# Antibody side-chain replacements against a CsbD-like domain

Target, a CsbD-like domain-containing protein: MNWDQVEGKWKEMSGNIKAKWGDLTDQELTELDGNREALEGKIQAKYGKTKEQAKQEVDDFLNGN

Starting antibody Fv: VH: EVQLQESGTELVKPGASVKISCKASGYTFTRYYMHWVKQRPEQGLEWIGYIYAKKGSTKYNEKFKVKATLTADQSSSTAYMQLNSLTSEDSAVYFCKRGPIAPDDIEYWGQGTTLTVSS VL: DIELTQSPSSLSASLGGKVTITCKASQDVRKELGWYQHKPGKGPRLLIHYTSRLEPGIPSRFRGSGSGRDYSFSISNLEGGDIATYYCLQDDYPETFGGGTKLEIK

Predicted complex (target, then binder):
Amino acid sequence: MNWDQVEGKWKEMSGNIKAKWGDLTDQELTELDGNREALEGKIQAKYGKTKEQAKQEVDDFLNGN
Amino acid sequence: EVQLQESGTELVKPGASVKISCKASGYTFTRYYMHWVKQRPEQGLEWIGYIYAKKGSTKYNEKFKVKATLTADQSSSTAYMQLNSLTSEDSAVYFCKRGPIAPDDIEYWGQGTTLTVSS
Amino acid sequence: DIELTQSPSSLSASLGGKVTITCKASQDVRKELGWYQHKPGKGPRLLIHYTSRLEPGIPSRFRGSGSGRDYSFSISNLEGGDIATYYCLQDDYPETFGGGTKLEIK
């Protein structure tokens, strides 16, 4: 799966995103609106991850789900 | 260098509409959300809403949902706010700002657009 | 809407001194609160986000703290360039600002 596919069906994918990163609220997911860099930023902020770690977690999500 | 350049000061009559621009440079316009803020001396700062430049999707403070319309033009890297049915209550300084998307992002503001609604 | 009650509305202090400004939210904002500096003729400048995290380039004499509904902002070693109005901001929908605190330096 690539990010264009996730972005294109963001409402459907928001549940999977929230399952992976449970500290994200429904409102935050709506505001992200498929913005990958903003999702990575929220992961950095809410989970104390580096930019590189957040990017890797999103890459792993694309490969494993 | 990131810069947000707003359109100049506007003097308009009640009942008219105005469209304020915010031209962005120095960053990838489509990666960010452009926010708009109203400033009046007695009322301080009020958040109007934002637009996600890539999709044109918006979120508004309910107080401004009818008053303001946010748009963005990716080809010119310019965000716009249209204010309708102007009254004296709309006289204010209006700022655009680039909201951060990551913890290390710097938040940038435009210089402000002064709108005066006068008969 | 979440109301932010900012205190004091104005204050005066000496060069080299320290000031403290408080911001009380009408409900828990879970540390999602920032502090802005605003000088006439310029756009506001974000100093602190997420309660205590300094923005890049902001000196450590600016400090923030708090949790729940109760937040504080302080400036140490006051300089003439610190003359401004300061605002707290919370990021929940809709975003709201405190009423502001005008700082003068004698």
């Amino acid at each position: 799966m690539n990010w264009d596919q996730v972005e294109g069906k963001w409402k459907e994918m928001s549940g999977n995103i929230k399952a992976k990163w449970g500290d994200l609220t429904d409102q935050e997911l709506t505001e992200l609106d498929g913005n990958r860099e903003a999702l990575e930023g929220k992961i950095q902020a809410k989970y104390g991850k580096t930019k590189e770690q957040a990017k890797q977690e999103v890459d792993d999500f694309l490969n494993g789900n | 260098e990131v810069q947000l350049q707003e359109s100049g000061t506007e003097l308009v009559k009640p009942g008219a509409s105005v469209k304020i621009s915010c031209k962005a440079s120095g960053y990838t316009f489509t990666r960010y959300y452009m926010h708009w803020v109203k400033q009046r001396p007695e009322q301080g700062l009020e958040w109007i809403g934002y637009i996600y430049a890539k999709k044109g999707s918006t979120k508004y403070n309910e107080k401004f949902k009818v008053k303001a319309t946010l748009t963005a033009d990716q080809s010119s890297s310019t965000a716009y706010m249209q204010l309708n049915s102007l009254t004296s209550e709309d006289s204010a300084v209006y700022f655009c700002k680039r909201g951060p998307i990551a913890p290390d992002d710097i938040e940038y503001w435009g210089q402000g657009t002064t709108l005066t609604v006068s008969s | 809407d979440i109301e932010l009650t900012q205190s004091p509305s104005s204050l005066s202090a000496s060069l080299g001194g320290k000031v403290t400004i408080t911001c009380k939210a009408s409900q828990d904002v879970r540390k999602e609160l920032g502090w802005y500096q605003h000088k006439p003729g310029k756009g506001p400048r974000l100093l602190i986000h997420y309660t205590s995290r300094l923005e890049p380039g902001i000196p450590s004499r600016f400090r923030g703290s708090g949790s729940g509904r109760d937040y504080s902002f302080s400036i140490s070693n006051l300089e003439g360039g610190d003359i401004a109005t300061y605002y707290c901001l919370q990021d929940d929908y809709p975003e709201t600002f405190g009423g502001g605190t005008k700082l003068e330096i004698k």

The site was largely helical and rich in acidic residues. At the start, heavy-chain Arg31, Lys54, Lys55 and Lys59 formed salt bridges with the target's Glu37, Glu7, Asp33 and Glu31, respectively. Heavy-chain tyrosines lay along the target's Glu31 to Asn35, and CDR-H3 rested on the helix from Glu37 to Ala45.

All structures and binding effects here are model predictions, and experiments might show otherwise. Numbering is sequential along each chain.

## Round 1: heavy-chain Leu54, Thr57 and Tyr101, light-chain Arg93

Leucine, threonine and tyrosine in place of heavy-chain Lys54, Ser57 and Ile101, with arginine in place of light-chain Tyr93, scored far below the start, which remained the current lead. No reliable binding arrangement emerged. Leucine could not keep the salt bridge to the target's Glu7, and tyrosine may have crowded its Glu37 and Ala38.

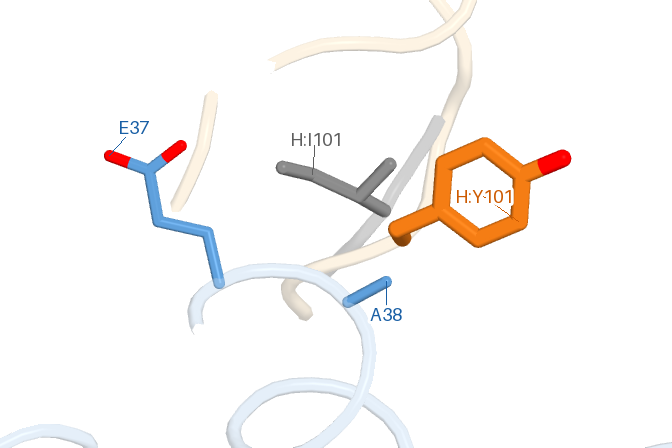
Tyrosine in place of heavy-chain Ile101 near target Glu37 and Ala38, with the old side chain gray, the new one orange and target residues blue. Each close-up shows one of several predicted models, with close polar atoms joined by dashes; the description keeps to bonds found in a majority of the models.

## Round 2: heavy-chain Asn50 and Ser52

With asparagine and serine in place of heavy-chain Tyr50 and Tyr52, computed binding went down sharply. Tyr50 had lain against the target's Glu31, and Tyr52 against its Asp33 and Asn35. Short polar side chains probably could not cover that surface, and the complex became uncertain.

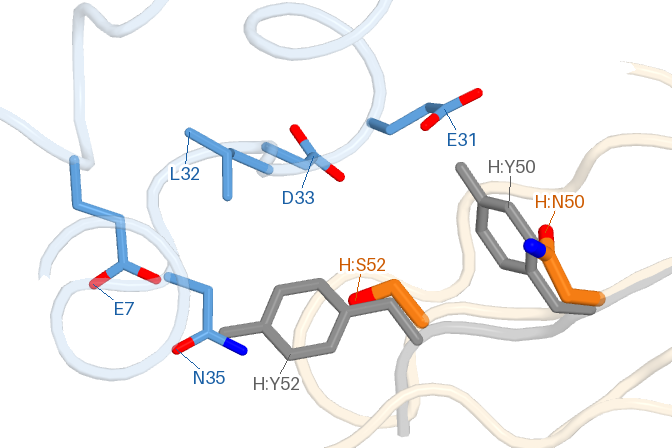
Heavy-chain Asn50 and Ser52 overlaid on the earlier pose, near target Glu31, Asp33 and Asn35.

## Round 3: heavy-chain Ser31, Arg54, Thr101 and Tyr103

Serine, arginine, threonine and tyrosine in place of heavy-chain Arg31, Lys54, Ile101 and Pro103 had a strongly negative predicted effect. Serine gave up the charge that paired with the target's Glu37, while tyrosine put bulk where proline had fitted against its Gly41, Gln44 and Ala45. Either might explain the lack of a dependable model.

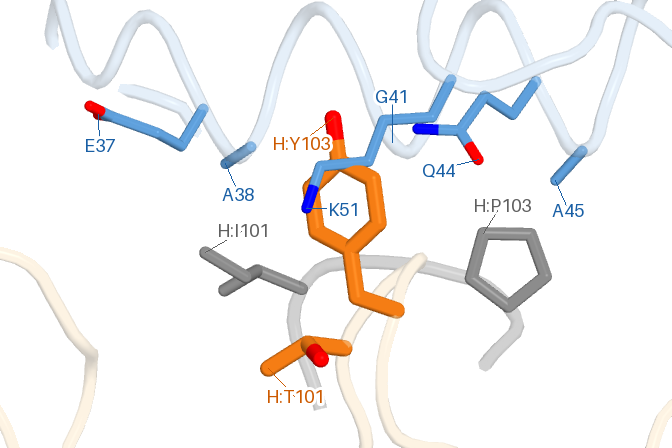
Heavy-chain Thr101 and Tyr103 overlaid on the earlier pose, near target Glu37, Ala38, Gly41, Gln44 and Ala45.

## Round 4: heavy-chain Val50 and Val52

Valine in place of both heavy-chain Tyr50 and Tyr52 scored far below the current lead, with no clear placement on the target. Small polar and small hydrophobic pairs had now fared alike, suggesting that at least one position needed tyrosine's reach or broad ring.

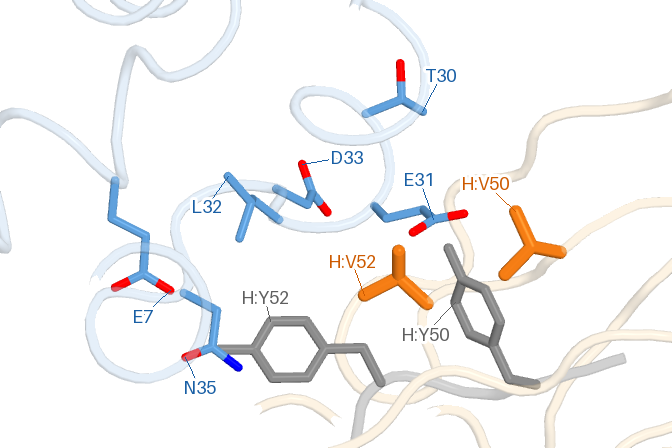
Heavy-chain Val50 and Val52 near target Glu31, Asp33 and Asn35.

## Round 5: heavy-chain Thr101, light-chain Asp32

Computed binding dropped steeply with threonine in place of heavy-chain Ile101 and aspartate in place of light-chain Glu32. The docking was unresolved. Threonine offered less nonpolar surface to the target's Glu37 and Ala38, and aspartate retained a negative charge that had sat near its Glu28.

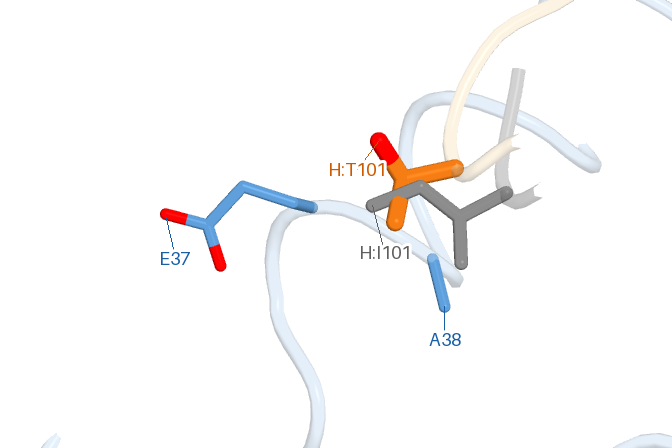
Heavy-chain Thr101 beside target Glu37 and Ala38.

## Round 6: heavy-chain Asp55, light-chain Met53

For aspartate in place of heavy-chain Lys55 and methionine in place of light-chain Arg53, the predicted effect was strongly negative. Lys55 had bonded to both the side chain and backbone of the target's Asp33, whereas Arg53 only grazed its Ala45. Charge reversal beside Asp33 was the likelier reason that no settled complex appeared.

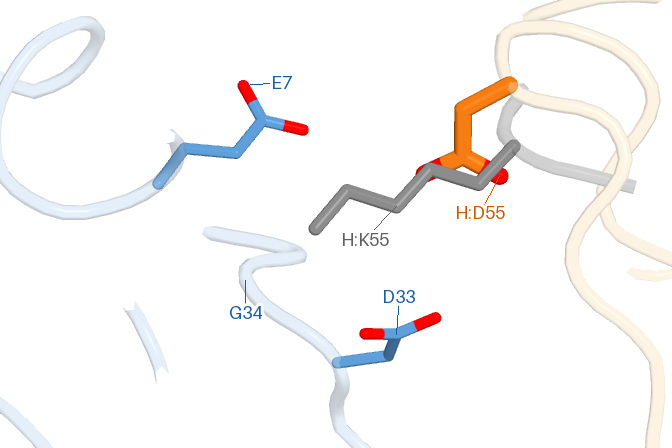
Heavy-chain Asp55 overlaid on the earlier pose, near target Glu7 and Asp33.

## Round 7: heavy-chain Lys33 and Leu55

Lysine and leucine in place of heavy-chain Tyr33 and Lys55 sent computed binding far down. Tyr33 had hydrogen-bonded to the target's Asn35 and the backbone of Glu31 and Leu32, while covering Asn35 and Ala38. Losing that ring along with the salt bridge to Asp33 plausibly left the antibody without a defined position.

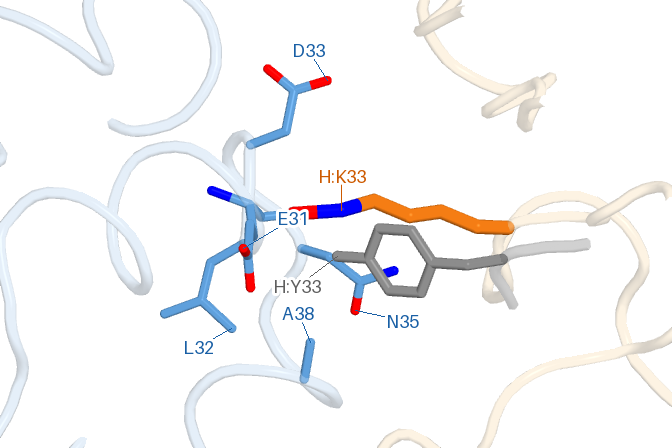
Heavy-chain Lys33 among target Glu31, Leu32, Asn35 and Ala38.

## Round 8: heavy-chain Trp33, light-chain Pro93

Tryptophan in place of heavy-chain Tyr33, with proline in place of light-chain Tyr93, scored above the current lead, and both were carried forward. Tryptophan lost the tyrosine's hydrogen bonds but lay against the target's Leu32 as well as Asn35 and Ala38. Heavy-chain Tyr52 gained a hydrogen bond to that Asn35.

Light-chain Tyr93 had only brushed the target's Gln27, whereas proline bonded to it through the backbone and pressed against Glu31. Closer packing at either position may have outweighed the new proximity of light-chain Asp92 to the like-charged Glu31.

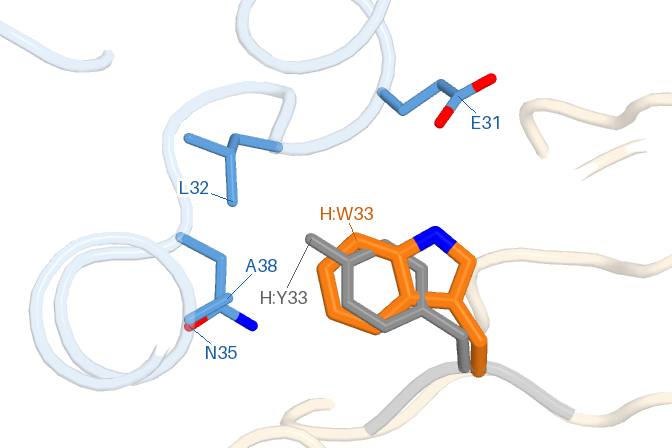
Heavy-chain Trp33 beside target Glu31, Leu32, Asn35 and Ala38.

## Round 9: heavy-chain Ser50, Asp55 and Met101, light-chain Lys30

Serine, aspartate and methionine in place of heavy-chain Tyr50, Lys55 and Ile101, plus lysine in place of light-chain Arg30, scored far below the current lead. No trustworthy complex was found. Tyr50 had by now been only skimming the target's Glu31, so the repeated charge reversal beside its Asp33 was a stronger suspect.

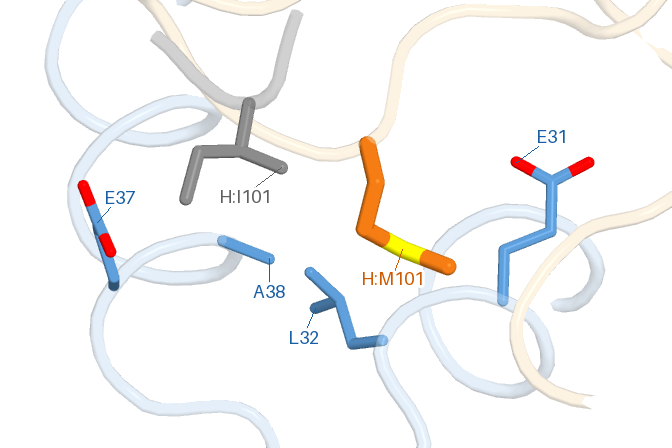
Heavy-chain Met101 near target Glu37 and Ala38.

## Round 10: heavy-chain Gln57, light-chain Arg32

The predicted effect of glutamine in place of heavy-chain Ser57 and arginine in place of light-chain Glu32 was heavily negative, and the binding mode was unclear. Glutamine may have been too long for serine's hydrogen bond to the target's Asp33. Arginine might have suited the target's Glu28, but it also faced Lys42, with which Glu32 had formed a salt bridge.

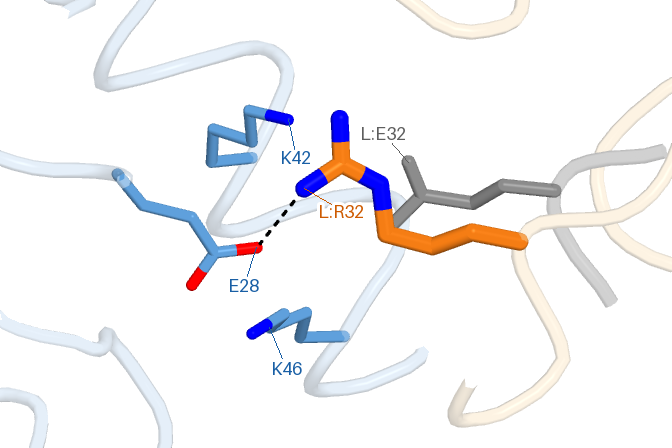
Light-chain Arg32 near target Glu28, Lys42 and Lys46.

## Round 11: heavy-chain Met33 and Leu103

With methionine and leucine in place of heavy-chain Trp33 and Pro103, computed binding went down a long way. Both were flexible substitutes for rigid rings, which had fitted against the target's Leu32, Asn35 and Ala38 and its Gly41, Gln44 and Ala45, respectively. The uncertain model suggested that hydrophobicity alone was insufficient.

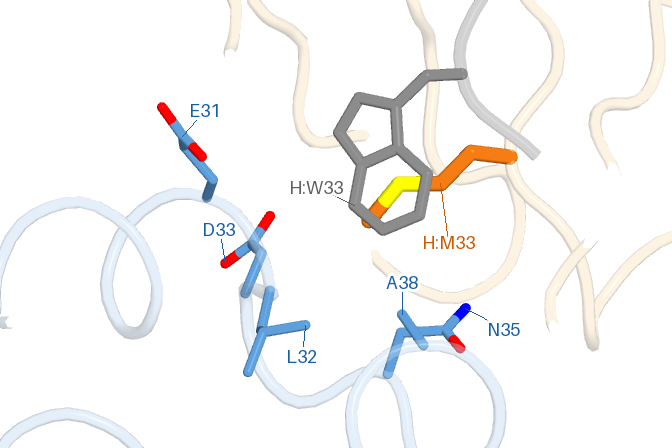
Heavy-chain Met33 near target Leu32, Asn35 and Ala38.

## Round 12: heavy-chain Gly57 and Pro59

Glycine and proline in place of heavy-chain Ser57 and Lys59 scored far below the current lead. Neither stayed in touch with the target, so the hydrogen bond to its Asp33 and the salt bridge to its Glu31 were lost. Both residues could also have disturbed the local antibody backbone.

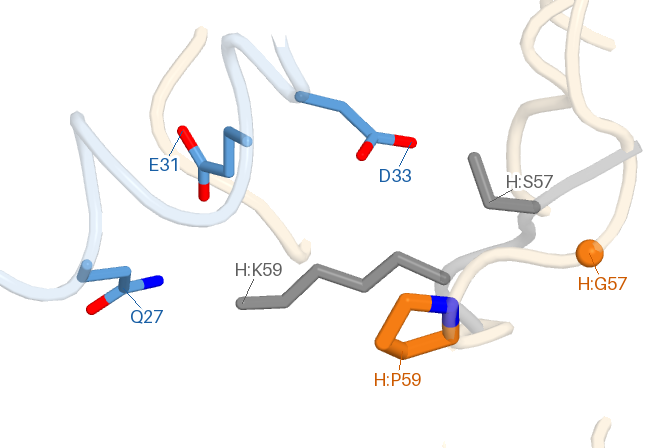
Heavy-chain Gly57 and Pro59 with target Gln27, Glu31 and Asp33.

## Round 13: heavy-chain Phe33, light-chain Tyr32

Phenylalanine in place of heavy-chain Trp33 and tyrosine in place of light-chain Glu32 had a large negative predicted effect and gave no convincing complex. Phenylalanine had neither tryptophan's breadth nor tyrosine's hydrogen-bonding group, so an aromatic ring alone may not have sufficed. The light-chain replacement also removed the charge paired with the target's Lys42.

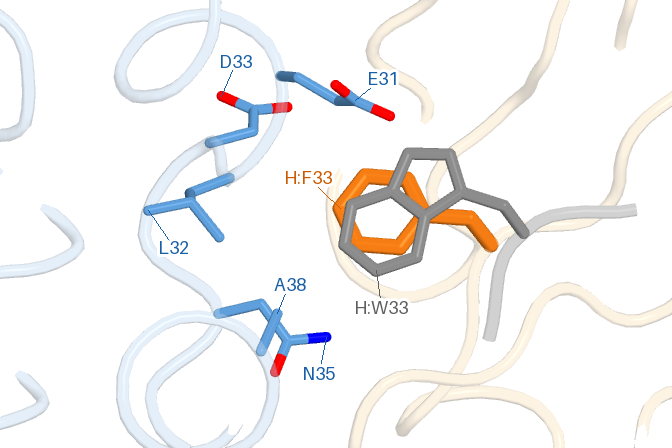
Heavy-chain Phe33 near target Glu31, Leu32, Asn35 and Ala38.

## Round 14: heavy-chain Lys31, light-chain Arg50

Lysine in place of heavy-chain Arg31 and arginine in place of light-chain Tyr50 left computed binding about level, and neither was kept. Lysine preserved the salt bridge to the target's Glu37 and the backbone hydrogen bond to Asn35, adding some packing on Glu37. Arginine lost tyrosine's hydrogen bond and close fit to the target's Ala45, and light-chain Glu32 parted from Lys42.

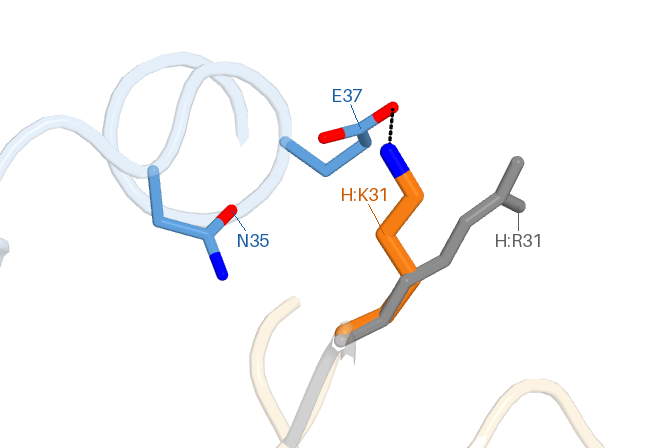
Heavy-chain Lys31 beside target Asn35 and Glu37.

## Round 15: heavy-chain Leu101, light-chain Tyr95

Computed binding went up with leucine in place of heavy-chain Ile101 and tyrosine in place of light-chain Glu95, making this the current lead. Leucine covered the target's Glu37 and Ala38 as isoleucine had. Tyrosine hydrogen-bonded to the target's Glu31, where the old glutamate had made no lasting contact.

Heavy-chain Trp33 and Tyr50 also closed against that Glu31, with Trp33 bonding to its backbone, and light-chain Asp92 no longer crowded it. This snugger surrounding probably offset the loss of the salt bridges from heavy-chain Lys59 to Glu31 and light-chain Glu32 to Lys42.

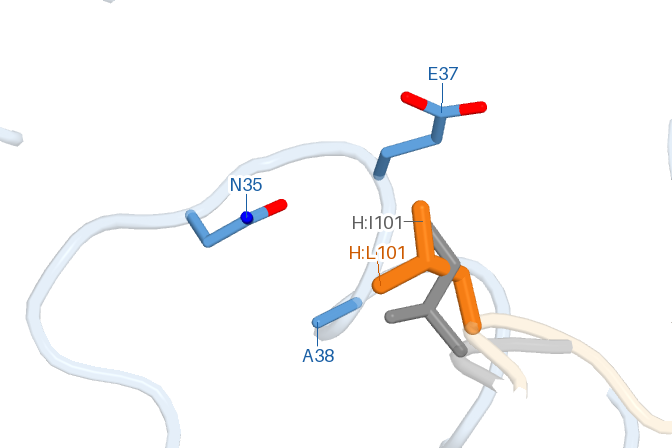
Heavy-chain Leu101 beside target Asn35, Glu37 and Ala38.

## Round 16: heavy-chain Ser59 and Gly102, light-chain Lys30 and Ser32

Serine and glycine in place of heavy-chain Lys59 and Ala102, with lysine and serine in place of light-chain Arg30 and Glu32, scored above the current lead. All four were carried forward.

Light-chain Arg30 had sat near the target's Lys46, and Glu32 near its Glu28. Both like-charge pairings disappeared, which may explain the gain. The contacts otherwise offered little explanation: light-chain Ser32 gave up a salt bridge to Lys46, heavy-chain Ser59 lost a hydrogen bond to Gln27, and CDR-H3 packed less against Ala38 and Ala45.

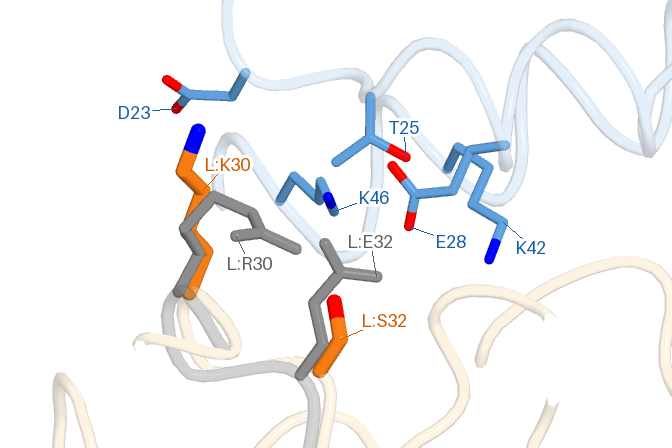
Light-chain Lys30 and Ser32 near target Asp23, Glu28 and Lys46.

## Round 17: heavy-chain Phe31, Phe52 and Phe103, light-chain Gly32

With phenylalanine in place of heavy-chain Arg31, Tyr52 and Pro103, and glycine in place of light-chain Ser32, the predicted effect was strongly negative. The complex was again poorly defined. The replacements removed the charge facing the target's Glu37 and the hydroxyl near its Asn35, and probably crowded its Gly41.

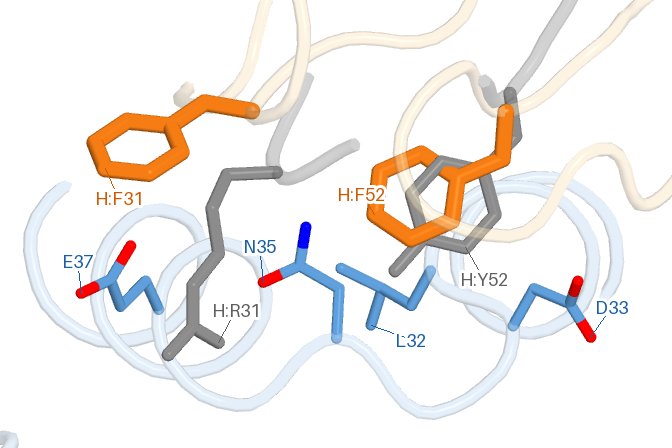
Heavy-chain Phe31 and Phe52 near target Asp33, Asn35 and Glu37.

## The final design

The best design came from round 16. It scored far above the start, with a confidently predicted interface.

Final sequence: VH: EVQLQESGTELVKPGASVKISCKASGYTFTRYWMHWVKQRPEQGLEWIGYIYAKKGSTSYNEKFKVKATLTADQSSSTAYMQLNSLTSEDSAVYFCKRGPLGPDDIEYWGQGTTLTVSS VL: DIELTQSPSSLSASLGGKVTITCKASQDVKKSLGWYQHKPGKGPRLLIHYTSRLEPGIPSRFRGSGSGRDYSFSISNLEGGDIATYYCLQDDPPYTFGGGTKLEIK

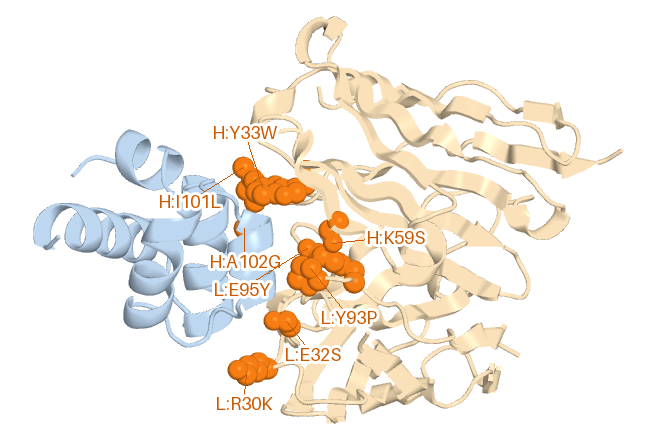
The final complex, with the target pale blue, the antibody pale orange and side chains that differ from the start as orange spheres.

## What the predictions favored

Replacements always came in groups, so these preferences are inferences. At the center, the predictions favored a broad ring able to donate a hydrogen bond at heavy-chain 33, particularly tryptophan, over the target's Glu31, Leu32, Asn35 and Ala38. Heavy-chain Tyr50 and light-chain Pro93 and Tyr95 completed the packing around Glu31, while heavy-chain Tyr52 covered Asp33 and Asn35.

Around that center, they favored positive side chains at heavy-chain 31, 54 and 55, facing the target's Glu37, Glu7 and Asp33, with heavy-chain Ser57 also bonding to Asp33. The helix suited leucine or isoleucine at heavy-chain 101 and compact proline at 103. Small, neutral serine suited light-chain 32, between the target's opposite charges, and heavy-chain Lys59 appeared dispensable once light-chain Tyr95 was present.

The changes to avoid were those seen only in designs with much weaker predicted binding: shrinking heavy-chain Tyr50 and Tyr52, removing the positive charge at heavy-chain 31, 54 or 55, replacing heavy-chain Ser57, and enlarging heavy-chain Pro103.